Reading an antibody interface with a DUF3067 protein

The target is a DUF3067 domain-containing protein. Its site combines an exposed strand and the loop after it, one face of a helix, and the C-terminal stretch. The binder is an antibody Fv.

Target sequence: MTGEDLRQLLLNKWGRSYDVQLRRTQGKIFLQVMWKYLEQASFPLSEAEYKAHLDSIASYLNEFGGVGQVRTYITQTRDRPRLGKAVSIPLDLGERASEWLL

Starting binder: VH: EVQLVESGGGLVQPGGSLRLSCAASGFTFSEFKMNWVRQAPGKGLEWVGEIKTKKLSYTTHYAESVKGRFTISRDDSKNSLYLQMNSLKTEDTAVYYCARLRAAKLKWIIDDEKEDPWGQGTTVTVSS VL: DIVMTQTPLSLSVTPGQPASISCKSSQSLLGSLGVLLLNWVLQKPGQSPQRLIYEASYLDSGVPDRFSGSGSGTDFTLKISRVEAEDVGVYYCMQLFSLPTFGQGTKLEIK

All the structures here are predictions, and every outcome is computed from them rather than measured. Numbering runs sequentially along each chain. Binder residues are marked heavy or light, and unmarked residues belong to the target. Each step alters the template, meaning the best design so far.

What happens with heavy Arg102Lys/Asp112Tyr, both in CDR-H3? The variant ranks lower, and the start remains the template. Heavy Arg102 lies against Leu101 and Leu102, close to the like charge of Arg24. Heavy Asp112 forms a salt bridge with Arg23 and hydrogen bonds with Thr25 and the Arg24 backbone. The variant cannot be placed reliably, so we can only infer that keeping a positive charge while removing an acid suits this arginine-bearing strand poorly.

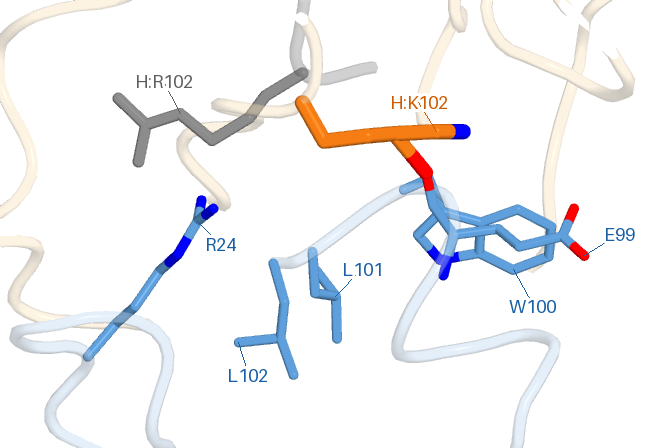
Heavy Arg102Lys, with the old side chain in gray, the new one in orange, and target residues including Arg24, Leu101 and Leu102 in blue. Dashes in these pictures mark polar contacts in a single prediction; the description keeps to bonds found in a majority of the models.

How about heavy Arg102Val together with light Leu37Phe in CDR-L1? This design is expected to be a much stronger binder and becomes the template. Heavy Val102 touches only Leu101, while light Phe37 takes over the leucine's contact with Trp100. Elsewhere, heavy Glu31 gains a salt bridge with Lys28, and heavy Leu106 reaches Phe64. Relief of repulsion near Arg24 and aromatic packing against Trp100 are both plausible causes, but their shares cannot be separated.

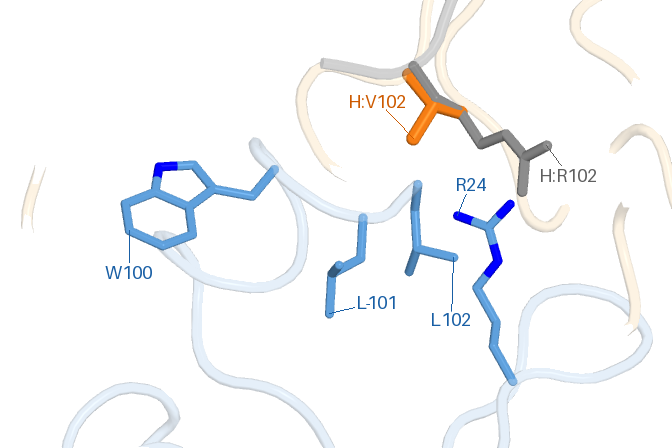
Heavy Arg102Val with target Arg24, Trp100, Leu101 and Leu102.

What does heavy Glu31Leu do in CDR-H1? It is predicted to be harmful, so the glutamate stays. Leucine still rests on Gly27 but cannot pair with Lys28, and a hydrogen bond from heavy Lys55 to the Leu93 backbone also disappears. The acid's charge seems to supply something that packing alone does not.

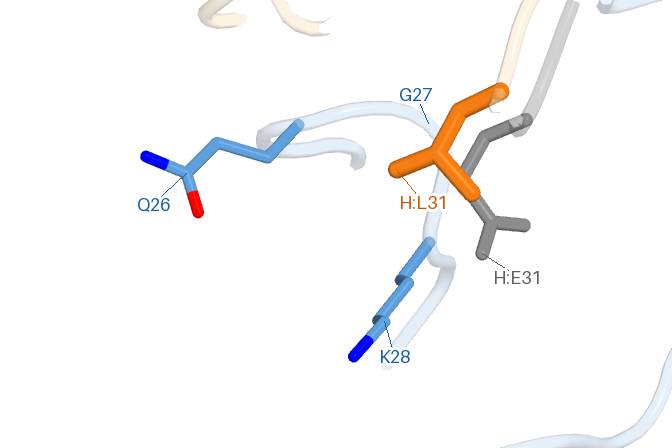
Heavy Glu31Leu with target Gln26, Gly27 and Lys28.

Where would you place heavy Lys52Asp/Ala104Ile, in CDR-H2 and CDR-H3? It ranks far worse and is dropped. In the template, heavy Lys52 makes a salt bridge with Glu99, and heavy Ala104 shares a backbone hydrogen bond with Trp100. No dependable arrangement emerges for the variant. Aspartate might repel Glu99, and a branched isoleucine might crowd the close approach of the two backbones.

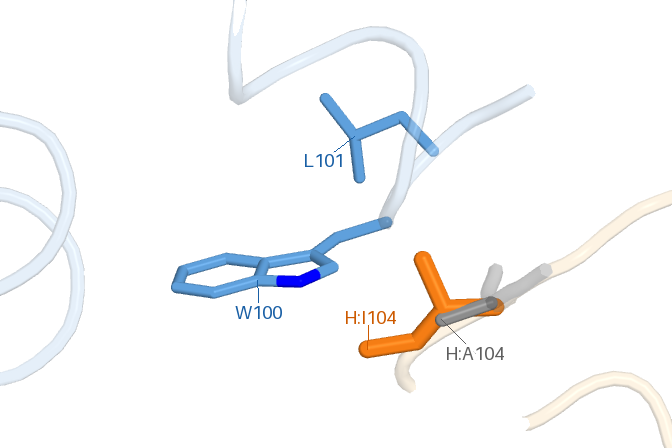
Heavy Ala104Ile with target Trp100 and Leu101.

And if heavy Val102Ile is combined with light Leu33Gly? The result is far inferior by the score, and the template stands. Light Leu33 covers Ser59, Tyr60, Glu63 and Trp100, whereas glycine offers only a backbone hydrogen bond to Glu63. Heavy Ile102 touches Glu99 and Trp100 as well as Leu101, but the binder shifts. Heavy Lys33 gains contact with Ser98 and Glu99, while heavy Glu31 loses its salt bridge and heavy Phe32 leaves Gly27 and Leu102. Removing the leucine may let the antibody slide, although either swap could contribute.

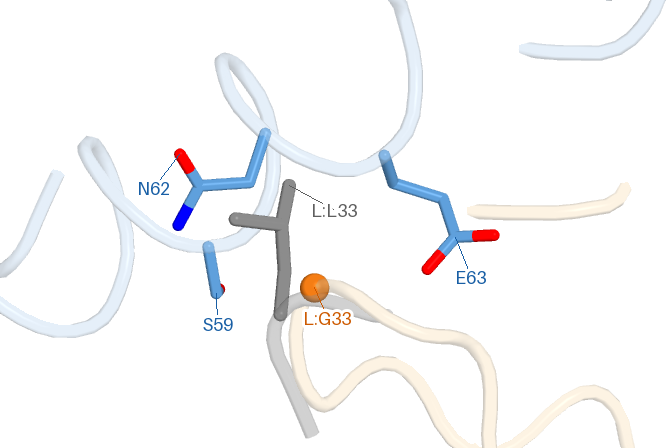
Light Leu33Gly with target Ser59, Asn62 and Glu63, the old binder overlaid on the new pose.

What follows from shortening an acid by one carbon, as in heavy Glu113Asp? It ranks higher and is carried forward. The glutamate lies against Arg24 and hydrogen bonds to the Gln26 backbone. Aspartate keeps that bond, adds one to the Gly27 backbone, and settles against Thr25 and Gln26. It also engages Arg24 through a salt bridge and a backbone hydrogen bond. Heavy Thr28 gains a bond to Gln26, though heavy Lys55 loses its bond to Leu93. This lone swap earns the credit, probably because the shorter side chain fits the target loop more closely.

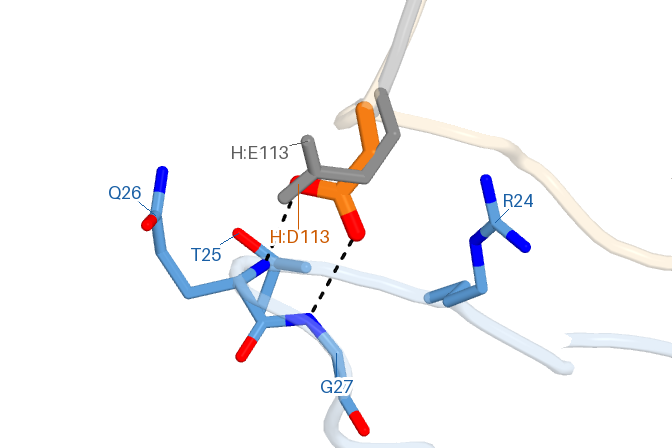
Heavy Glu113Asp with target Arg24, Thr25, Gln26 and Gly27.

How does heavy Thr53Asn/Trp108Lys fare? It is superior by the score, and both swaps enter the template. Heavy Lys108 preserves the tryptophan's contacts with Ser56 and Tyr60 on the helix and adds a hydrogen bond to His53. Heavy Asn53 just grazes Leu102, where threonine had no consistent partner. Light Val35 now meets Trp100 and heavy Lys55 regains its bond to Leu93, while heavy Thr28 gives up its hydrogen bonds to Gln26. Lysine may suit the helix because its stem packs while its tip bonds, but neither swap is tested alone.

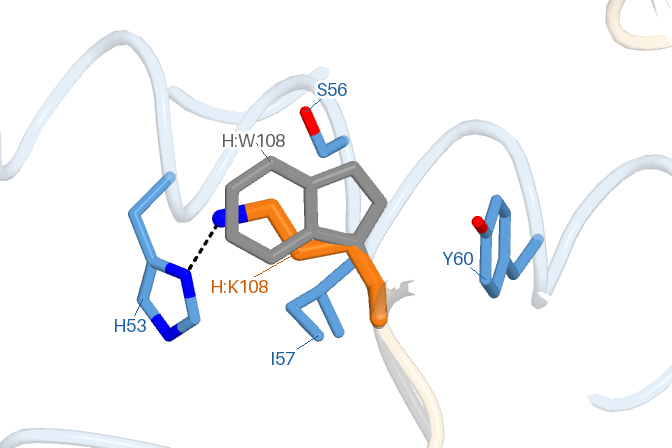
Heavy Trp108Lys with target His53, Ser56, Ile57 and Tyr60.

What would you expect of light Leu33Asn/Phe37Ile? This pair is predicted to be very harmful and is set aside. Light Asn33 only brushes Tyr60, Phe64 and Trp100, in place of the leucine's broad contact. Light Ile37 still meets Trp100, though without a ring. Despite small gains in CDR-H1, heavy Leu106 loses Trp100 and heavy Ile109 loses Tyr60. The light chain's nonpolar side chains may therefore help seat CDR-H3 against these aromatic residues.

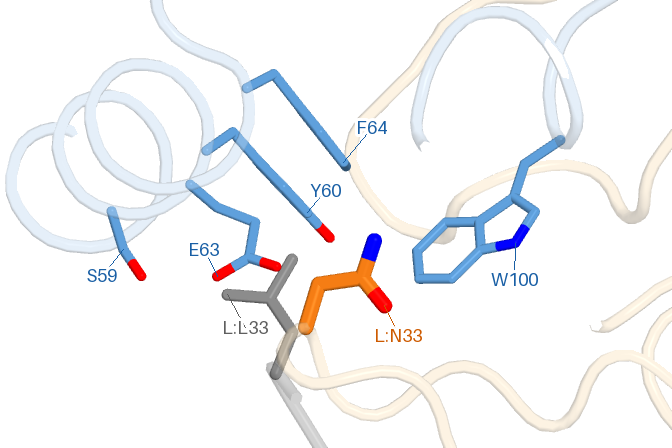
Light Leu33Asn with target Ser59, Tyr60, Glu63, Phe64 and Trp100.

Which way does heavy Val102Met/Asp113Lys move the design? It ranks worse, leaving the template unchanged. Methionine leans on Arg24 instead of Leu101. Lysine finds no lasting partner, where aspartate held the loop from Thr25 to Gly27. Heavy Leu106 and light Val35 also lose Trp100. Lysine cannot accept hydrogen bonds as aspartate does, which may explain part of the decline.

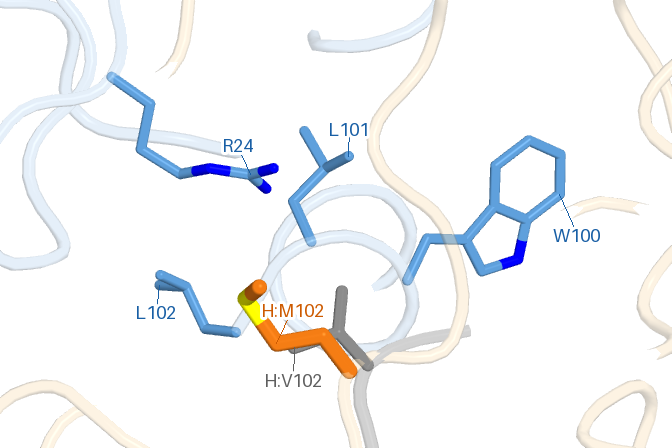
Heavy Val102Met with target Arg24, Trp100, Leu101 and Leu102.

What of heavy Thr28Ile/Asp113Pro? It is expected to be a much weaker binder, and neither swap is kept. Heavy Ile28 touches Gln26 as threonine did, and both it and heavy Gly26 add backbone hydrogen bonds to that residue. Proline, however, loses the aspartate's hold on the loop, and light Val35 leaves Trp100. Proline also restricts the backbone and could distort CDR-H3, though the contacts alone do not explain so large a fall.

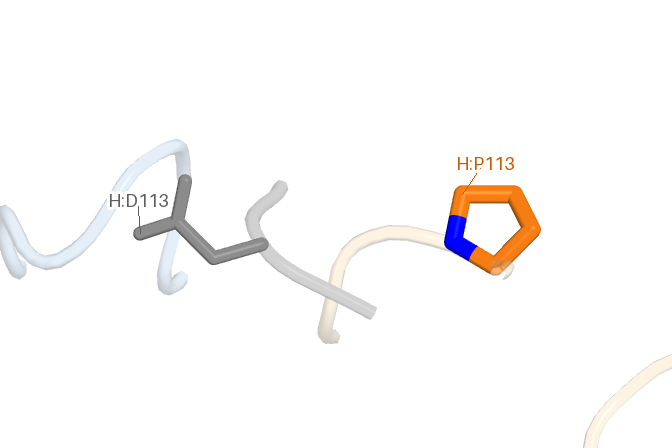
Heavy Asp113Pro, with the old binder overlaid on the new pose and no target residue drawn.

How does heavy Ile110Asp compare, beside the target's strand? It ranks far lower, so isoleucine remains. Both residues pair their backbone with Leu22 and Arg24, but only isoleucine also lies against Gln21 and Arg23. Heavy Asp113 loses contacts with Thr25 and Gln26 too. An acid might look attractive near arginines, yet this position appears to need side-chain packing to steady the neighboring stretch.

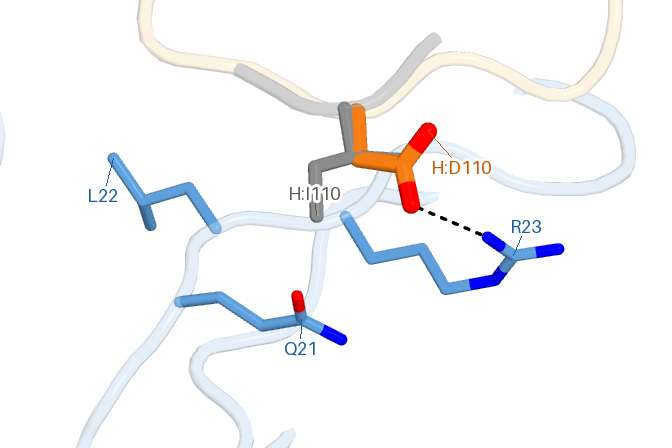
Heavy Ile110Asp with target Gln21, Leu22 and Arg23.

And next door, what comes of heavy Ile109Asn? It is far inferior by the score and is discarded. Heavy Ile109 spans the site, touching Leu22, Arg23 and Arg24 on the strand, Tyr60 on the helix, and Leu101 near the terminus. The variant's placement is too uncertain to read contacts from. Asparagine is of roughly similar size, so the likely cost is a polar amide in largely nonpolar surroundings.

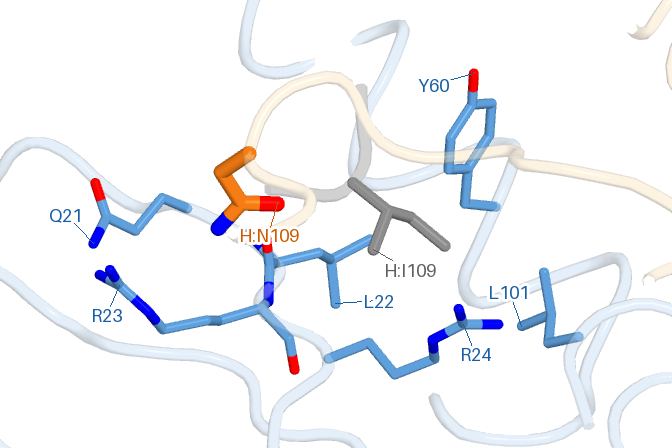
Heavy Ile109Asn overlaid on the earlier design's pose, with target Gln21 to Arg24, Tyr60 and Leu101.

What do two tryptophans do, in heavy Glu31Trp/Ile109Trp? They are predicted to be very harmful, and the template is retained. Again there is no trustworthy model of the complex. The first swap removes the acid that pairs with Lys28, and the second puts a bulky ring where isoleucine fits among Leu22, Tyr60 and Leu101. Lost charge pairing and crowding could both contribute.

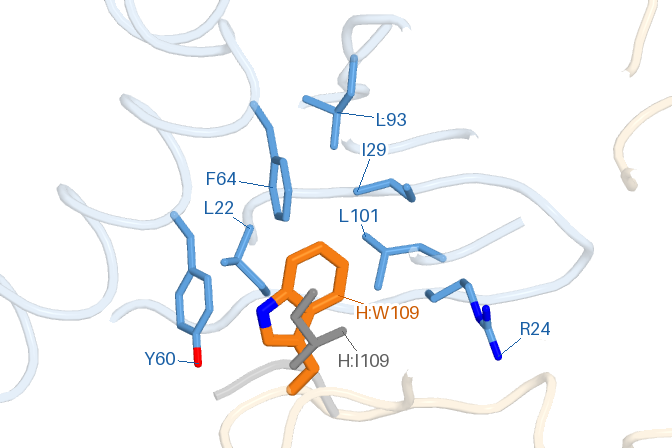
Heavy Ile109Trp with target residues including Leu22, Arg24, Tyr60, Phe64 and Leu101.

Where does heavy Lys52Arg/Asp113Asn land? It ranks lower and is not adopted. Arginine maintains the salt bridge with Glu99, but asparagine makes none of the aspartate's steady contacts with the target loop. Since the amide and the acid are shaped alike, charge seems to matter there, although the arginine may bear some of the cost.

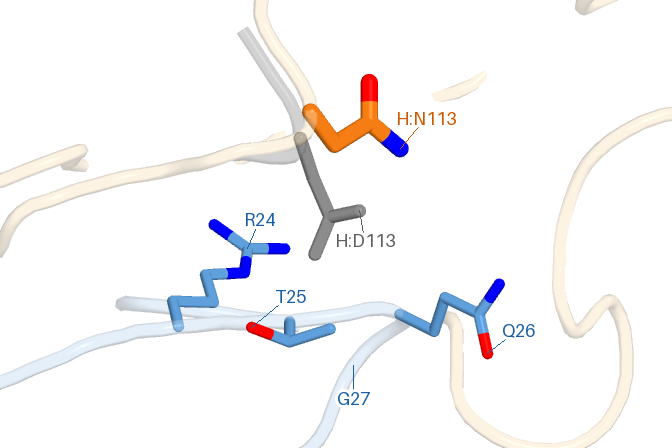
Heavy Asp113Asn with target Arg24, Thr25, Gln26 and Gly27.

The best design of the series carries heavy Thr53Asn/Arg102Val/Trp108Lys/Glu113Asp and light Leu37Phe. It ranks far above the start, and its interface is predicted with moderate confidence.

Its sequence: VH: EVQLVESGGGLVQPGGSLRLSCAASGFTFSEFKMNWVRQAPGKGLEWVGEIKNKKLSYTTHYAESVKGRFTISRDDSKNSLYLQMNSLKTEDTAVYYCARLVAAKLKKIIDDDKEDPWGQGTTVTVSS VL: DIVMTQTPLSLSVTPGQPASISCKSSQSLLGSLGVLFLNWVLQKPGQSPQRLIYEASYLDSGVPDRFSGSGSGTDFTLKISRVEAEDVGVYYCMQLFSLPTFGQGTKLEIK

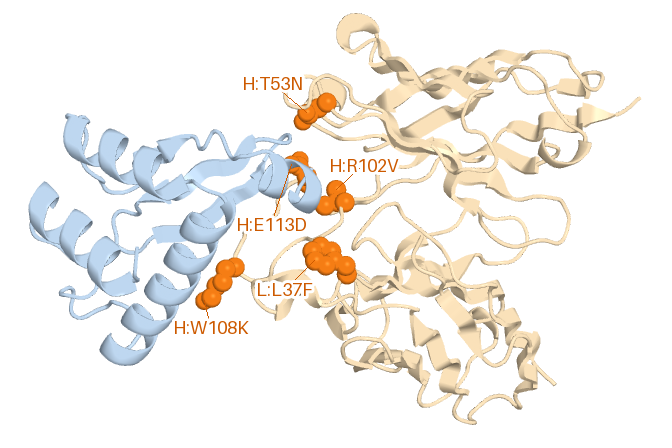
The whole final complex, with the target in pale blue, the binder in pale orange, and side chains that differ from the start as orange spheres.

So what does this target want from a binder? The predictions favor a CDR-H3 that pairs its backbone with the target strand, with heavy Ile110 lying along that strand and heavy Ile109 bridging to Tyr60 and Leu101. Around Tyr60 and Trp100 they favor nonpolar cover from heavy Leu106, light Leu33 and light Phe37. Small residues fit near the target's terminus, namely heavy Val102 and heavy Ala104, while heavy Lys108 reaches along the helix to His53. Apart from the two isoleucines, these preferences rest on paired swaps or on contacts alone.

Around that center, the predictions favor a short acid at heavy 113 for the loop from Thr25 to Gly27, and matched charges: heavy Glu31 with Lys28, heavy Lys52 with Glu99, and heavy Asp112 with Arg23. They argue against removing or reversing those charges, placing a positive side chain beside Arg24, trimming away the light chain's nonpolar cover, crowding heavy 104 or 109, and replacing either central isoleucine with a small polar residue.